# Reshaping a nanobody against ZapA

The surface under our nanobody is helical, with exposed hydrophobic side chains set among charged ones, many of them acidic. It belongs to the cell division protein ZapA from Parvularculaceae. Every structure and outcome here is a computed prediction, plausible but untested by experiment.

Target sequence: MGQVTIAINGQNYNVTCDDGQEERLKELANYFDGHVSRLAAQIGNIADSRLMLLAGLTVCDELKEAQLLIRDLEDESGLTSEKGAAEIIKSVTDRVHEIAERLEEPSTTA

Starting nanobody: QVQLVESGGGLVQAGGSLRLSCAASGSGSNFAIIGWYRQAPGKQRELVAAIVIFRGERYADSVKGRFTLSRDNAKNTVYLQMNSLKPEDTAVYYCNVYEGQRYWGQGTQVTVSS

Predicted starting complex, target first:
Amino acid sequence: MGQVTIAINGQNYNVTCDDGQEERLKELANYFDGHVSRLAAQIGNIADSRLMLLAGLTVCDELKEAQLLIRDLEDESGLTSEKGAAEIIKSVTDRVHEIAERLEEPSTTA
Amino acid sequence: QVQLVESGGGLVQAGGSLRLSCAASGSGSNFAIIGWYRQAPGKQRELVAAIVIFRGERYADSVKGRFTLSRDNAKNTVYLQMNSLKPEDTAVYYCNVYEGQRYWGQGTQVTVSS
């Protein structure tokens, strides 16, 4: 059982994770913070909740593009593996769900 | 904005190897989706290989086992190692990233002679 401190737009969160997941969680947080920080610089004065929403939608857009790109590679092979694509999508969905459950109890530093 | 510069193309005999580079500058260094495309004369541009952040690499069947993607985050550069090259691999190779919109490089010519 591990704990990781992550920073999103200058705010710290302590997140509990399974042993061995600390580095992965830091990578995800750094990636997400990159989107949040760029949006904050572009938009300026905006509520944190709306900023996080926009960053989340940006990540969803990237997921959709990744799915299309993977499908394009399978179609070019002359072989459509709808079963393989569905398993990949399910795996990504399961990981996002797992991460969301871990973020339900945000850290308190006080 | 993102700018991409491909390099490493050239003329090589069949069975040879080349390593293409795609150096990115501009926005953030953590591109979620990086693709390599190629376009032979008179053909449509086709996706050859892609790397998706946190998911790894995908390849078209025509290049699987011969081409390998890798990434150097410190240099903001993606490489396409092309081995066992065939004349049908002759094309202009373009790298592409998606970050809110799609960005393309200028292309690098790869010519494989028999």

Residues are numbered sequentially along each chain, not by an antibody scheme. Mutations are always in the binder, and each step is compared with the parent sequence, the best design so far.

## Step 1: A32L and Y59F

Q: How does the A32L, Y59F variant stack up against the parent sequence?

A: Behind it in predicted binding, so both are dropped. In the parent, CDR1's A32 rests against target Y31, and CDR2's Y59 grazes target L73. The variant has no reliable pose. Leucine may crowd a spot suited to alanine, but either mutation could be responsible.

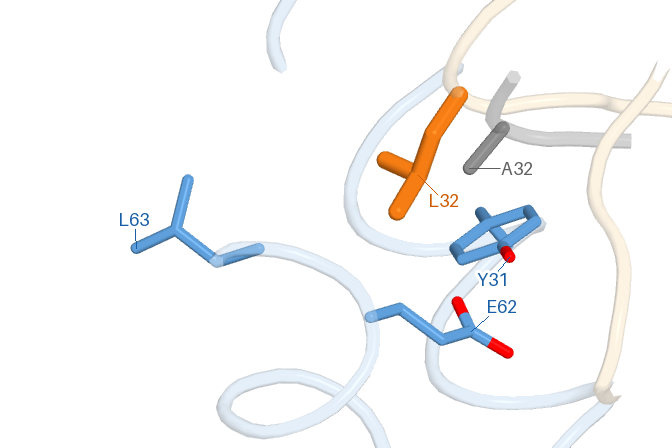
A32L near target Y31, E62 and L63, with the old side chain gray, the new one orange and target residues blue. In every panel, a dashed line is a polar contact in that particular model; a bond that most other predictions lack is treated as absent in the text.

## Step 2: G28S, I33F, A50D and R55K

Q: What is your call on G28S, I33F, A50D and R55K: keep, cut or indifferent?

A: Cut; predicted binding worsens. In the parent's CDR1, G28 skims target R38 and I33 lies against E62, E65 and A66. In CDR2, A50 meets target L69, while R55 has no steady partner. The variant cannot be placed with confidence. A charge against leucine is one plausible cost.

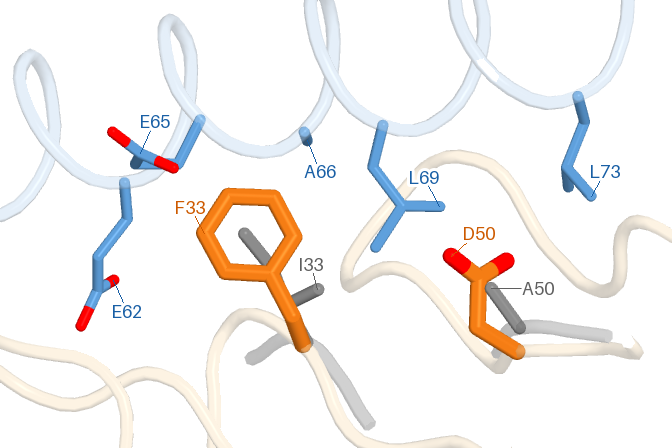
I33F and A50D laid onto the parent's pose, with target E62, E65, A66, L69 and L73.

## Step 3: I33L, F54G, R58K and R102S

Q: Do I33L, F54G, R58K and R102S together gain or lose affinity?

A: They are predicted to lose it, so all are discarded. The parent's F54 (CDR2) covers target E27, L28 and Y31, R58 (CDR2) touches L73, and R102 (CDR3) forms a salt bridge with E65. No dependable pose emerges. Removing both a ring and a charge pair may outweigh the conservative changes at 33 and 58.

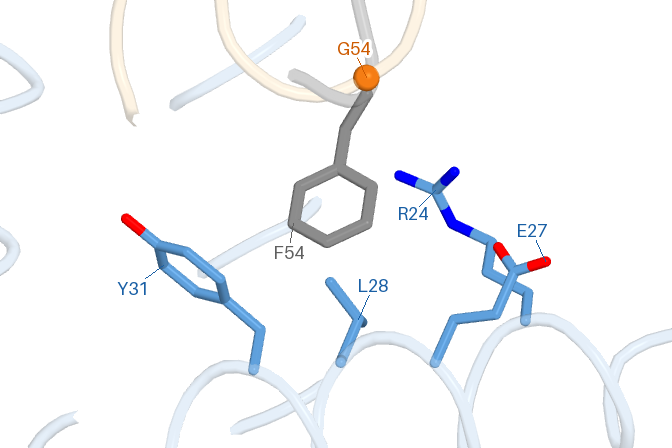
F54G laid onto the parent's pose, with target R24, E27, L28 and Y31.

## Step 4: N30M

Q: Where does N30M stand against the parent sequence?

A: Roughly level in predicted binding, and it is not retained. Asparagine and methionine both lean on target Y31 from CDR1, so extra hydrophobicity apparently buys little here.

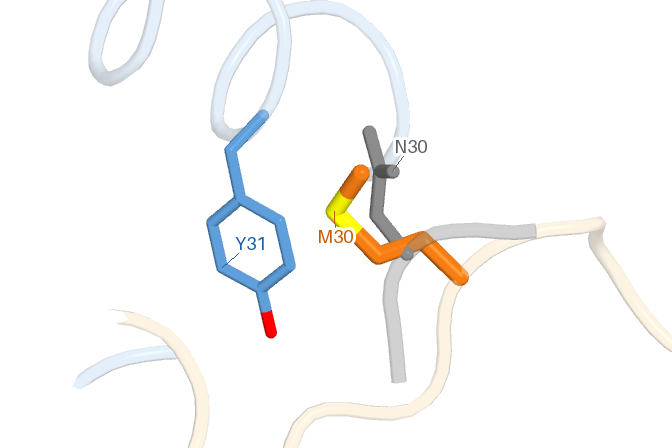
N30M beside target Y31.

## Step 5: R58Q and Y98W

Q: Keep, cut or indifferent on R58Q with Y98W?

A: Indifferent; predicted binding is flat, and the parent stays. Glutamine preserves the contact with target L73. In CDR3, Y98 hydrogen-bonds to target D61 and touches E65, whereas tryptophan gives up that bond and lies against E62 and E65. Gains and losses may cancel.

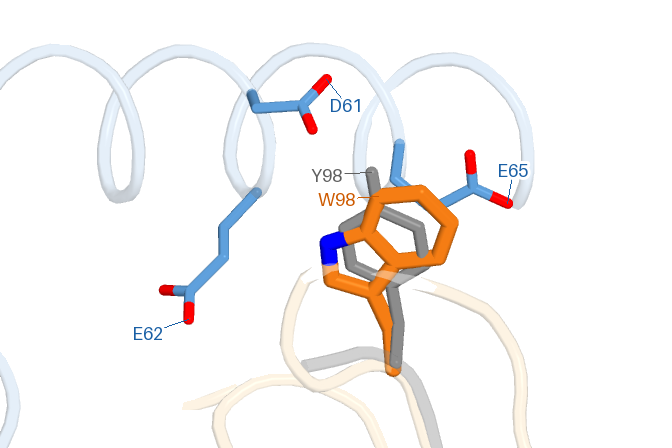
Y98W with target D61, E62 and E65, the old binder laid onto the new pose.

## Step 6: A50I, R55K, R58I and Y98E

Q: What happens to affinity with A50I, R55K, R58I and Y98E?

A: Predicted affinity falls, and none is kept. The pose becomes uncertain, including the contacts of positions 50 and 58 with target L69 and L73. Y98E swaps a hydrogen-bond donor for a negative charge beside target D61 and E65, so repulsion is a reasonable, unproven suspect.

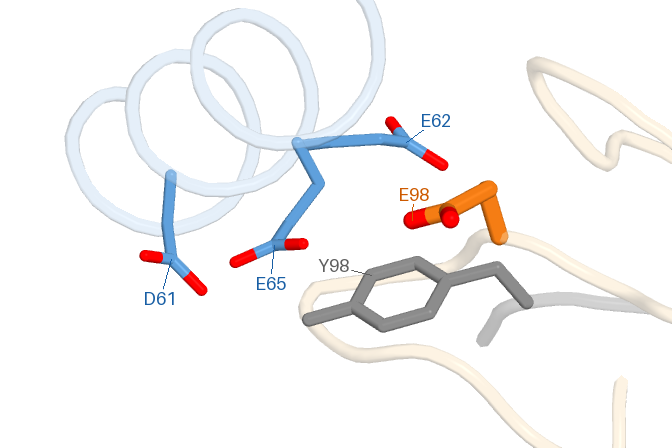
Y98E near target D61, E62 and E65.

## Step 7: N30Q and R102Y

Q: How does N30Q with R102Y compare with the parent sequence?

A: It comes out ahead in predicted binding and becomes the new parent. Q30 still meets target Y31. Y102 replaces the salt bridge to target E65 with a hydrogen bond and close packing. An unfavorable approach between framework E46 and target E76 also disappears. The credit cannot be divided from this step.

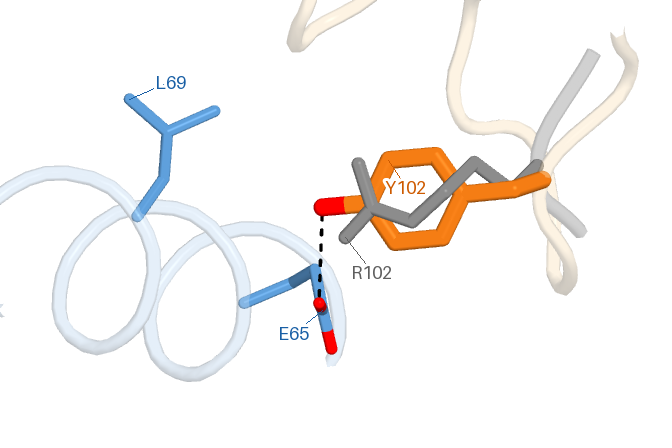
R102Y with target E65 and L69.

## Step 8: E99W

Q: Would you keep E99W, cut it or shrug?

A: Cut it; modelled binding worsens. CDR3's E99 forms a salt bridge with target R38. Tryptophan spreads over Y31, G34, H35 and R38, but a bulky ring seems a poor substitute for a slim polar side chain. Touching more surface need not help.

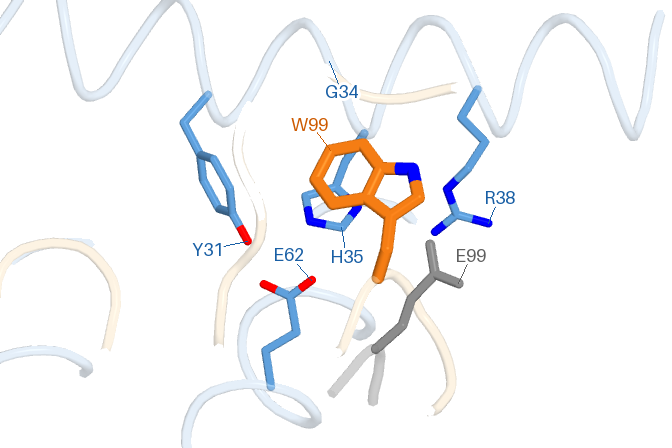
E99W among target Y31, G34, H35, R38 and E62.

## Step 9: Y102F

Q: Does Y102F gain or lose affinity?

A: It is expected to lose affinity, so tyrosine stays. Without the hydroxyl, the hydrogen bond to target E65 vanishes and the ring hardly reaches that residue, although the binder's framework D61 gains contact with target S77. The hydroxyl probably holds the ring in place.

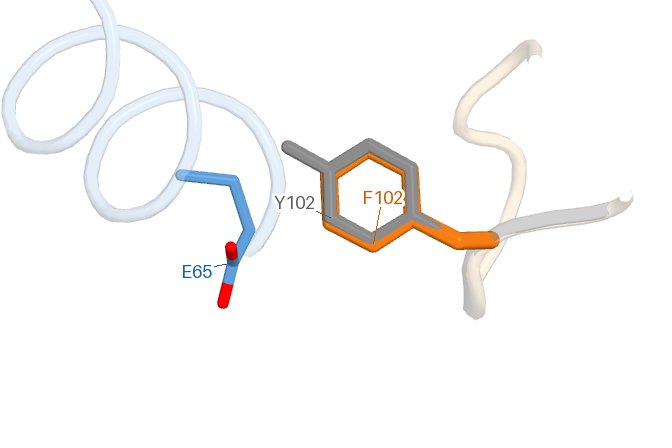
Y102F beside target E65, the old binder laid onto the new pose.

## Step 10: F54I and E99Y

Q: How do F54I and E99Y measure up against the parent sequence?

A: Far behind in predicted binding; both are dropped. The pair removes the ring covering target E27, L28 and Y31 and the charge paired with R38, leaving no trustworthy pose. Disturbing two anchors at once may explain the size of the loss.

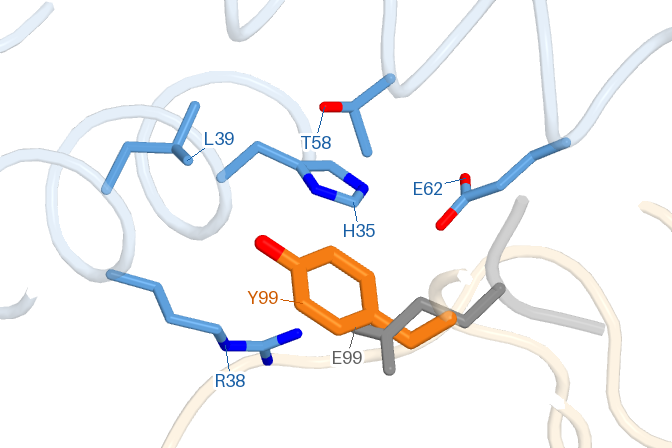
E99Y near target H35, R38, L39, T58 and E62.

## Step 11: Q30V

Q: What is the verdict on Q30V?

A: Cut; computed binding worsens. Valine touches target Y31 just as glutamine does, so the contacts offer no explanation. Its branching near the backbone may suit CDR1 less well.

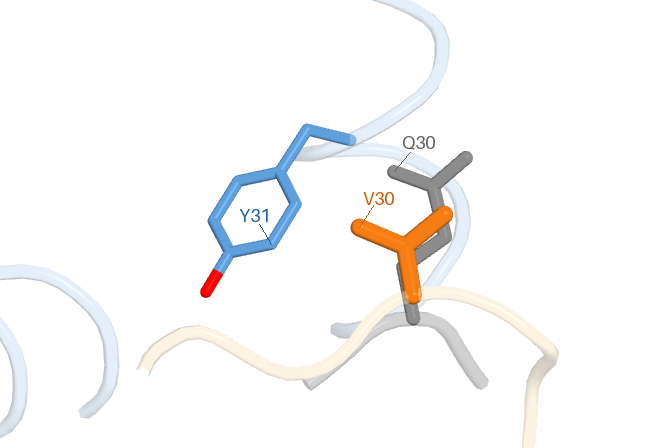
Q30V beside target Y31.

## Step 12: G100P

Q: Is affinity gained or lost with G100P?

A: Lost, by prediction, so glycine remains. This CDR3 residue only brushes target D61, and proline adds just a faint touch on T58. Proline restricts the backbone and lacks an amide hydrogen, either of which could hinder the loop.

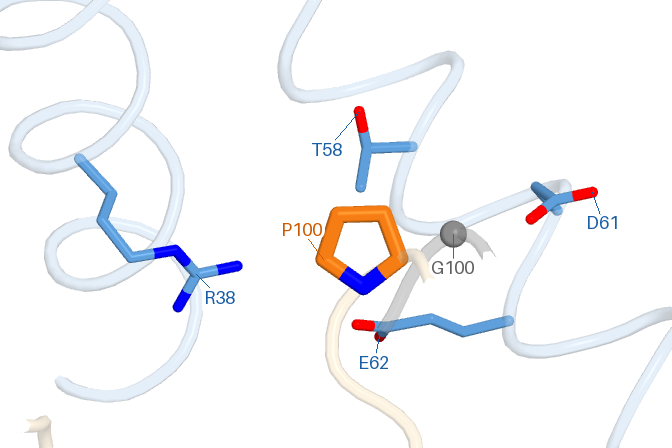
G100P near target R38, T58, D61 and E62.

## Step 13: R55V

Q: Where does R55V land relative to the parent sequence?

A: Ahead in predicted binding, making it the new parent. Arginine scarcely reaches target I70, whereas valine settles against it from CDR2. A compact hydrophobic group probably suits that isoleucine better, enough to offset binder R58 losing contact with target L73.

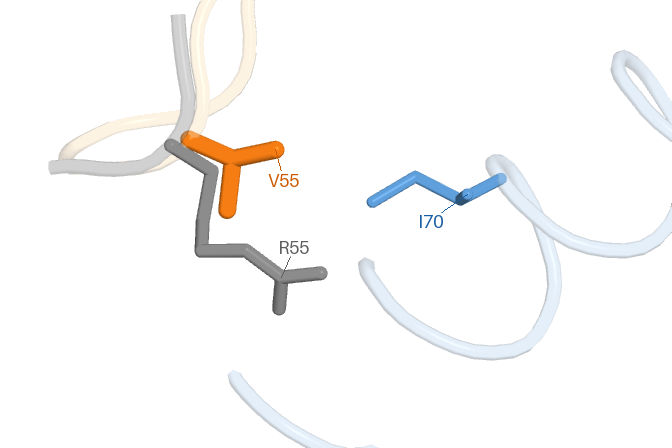
R55V beside target I70.

## Step 14: Y102N

Q: Keep, cut or indifferent on Y102N?

A: Cut; predicted binding worsens. Asparagine can donate a hydrogen bond, but seems too short to reach target E65 and finds no steady partner. Binder V52 and Y98 also lose their contacts with target I70 and E62, respectively.

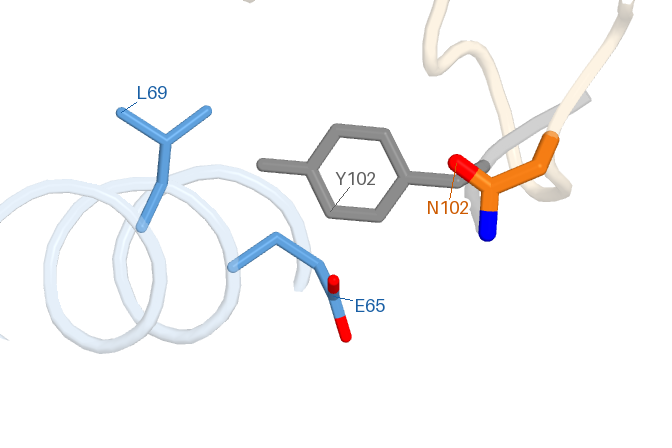
Y102N with target E65 and L69.

## Step 15: A32Q, V52S, I53V and Y98R

Q: Which way does affinity move with A32Q, V52S, I53V and Y98R?

A: Sharply down in the prediction, so the set is discarded. In the parent, A32 meets target E62, CDR2's V52 and I53 cover I70 and Y31, and Y98 hydrogen-bonds to D61. The variant has no credible pose. Crowding at 32 or thinner hydrophobic contact in CDR2 could contribute, but no mutation is isolated.

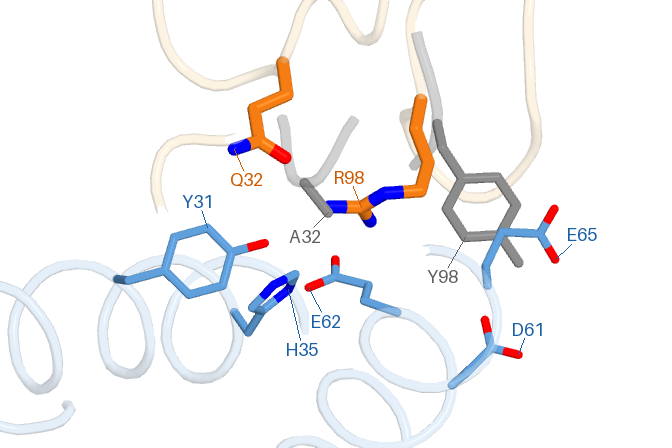
Y98R and A32Q laid onto the parent's pose, with target Y31, H35, D61, E62 and E65.

## Step 16: A50Y

Q: How does A50Y fare against the parent sequence?

A: It trails in predicted binding and is dropped. Tyrosine extends alanine's contact with target L69 to I70 and L73, but binder V52 and V55 both lose I70. The large ring appears to displace useful neighbors.

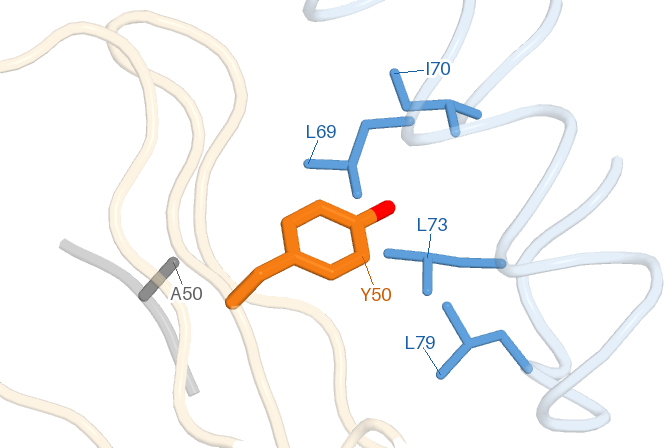
A50Y among target L69, I70, L73 and L79.

## Step 17: G28L, F54W, Y98R and E99Q

Q: What is your call on G28L, F54W, Y98R and E99Q?

A: Keep all four; predicted binding improves. W54 retains the contacts with target E27, L28 and Y31 and adds a hydrogen bond to E27. R98 turns the hydrogen bond to target D61 into a salt bridge. Q99 stays against R38 without the charge pair, and position 28 has no steady contact before or after.

Elsewhere, binder R58 regains target L73 and G100's backbone bonds to E62, while binder S29 and Q30 lose target R38 and Y31, respectively. A more positive CDR3 plausibly suits this acidic stretch, but no single mutation earns the credit. Y98R also appears in step 15, so its company matters.

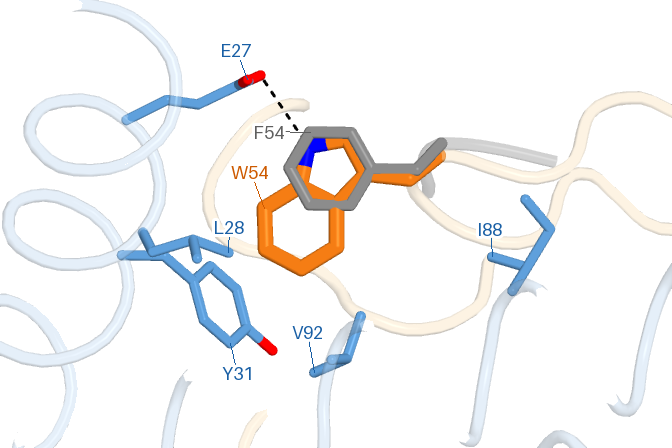
F54W with target E27, L28, Y31, I88 and V92, the old binder laid onto the new pose.

## The resulting design

The best design combines G28L, N30Q, F54W, R55V, Y98R, E99Q and R102Y. Its predicted binding is far better than the start's, with moderate confidence in the interface.

Final nanobody: QVQLVESGGGLVQAGGSLRLSCAASGSLSQFAIIGWYRQAPGKQRELVAAIVIWVGERYADSVKGRFTLSRDNAKNTVYLQMNSLKPEDTAVYYCNVRQGQYYWGQGTQVTVSS

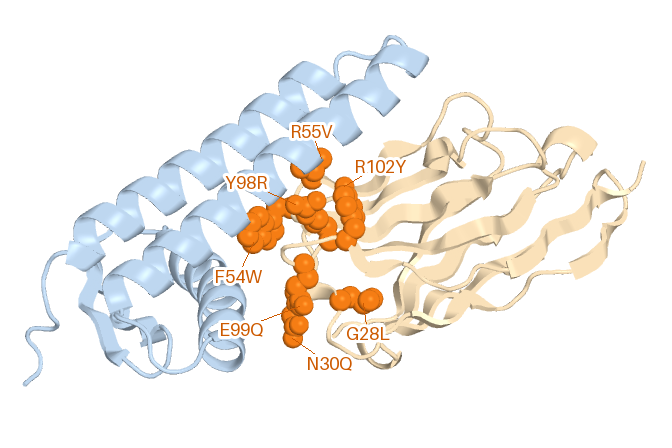
The final complex, with the target pale blue, the binder pale orange and side chains that differ from the start as orange spheres.

## What this target wants

The predictions favor compact hydrophobic residues over target A66, L69, I70 and L73, supplied by binder I33, L47, A50, V52 and V55. Around target Y31 they favor I53 and an aromatic at 54, where tryptophan also bonds to E27.

Along target D61, E62 and E65, they favor hydrogen-bond donors or positive charge, as in binder R98 and the backbone of G100. Tyrosine outperforms phenylalanine and asparagine at 102, although it makes no clear contact in the final model. Slim polar side chains suit target R38, which ends up beside binder Q30 and Q99.

The predictions disfavor bulky rings at 50 and 99, valine at 30 and proline at 100. Less certainly, since the evidence comes from combined mutations, they argue against enlarging 32, removing the ring at 54, or placing an acid at 50 or 98.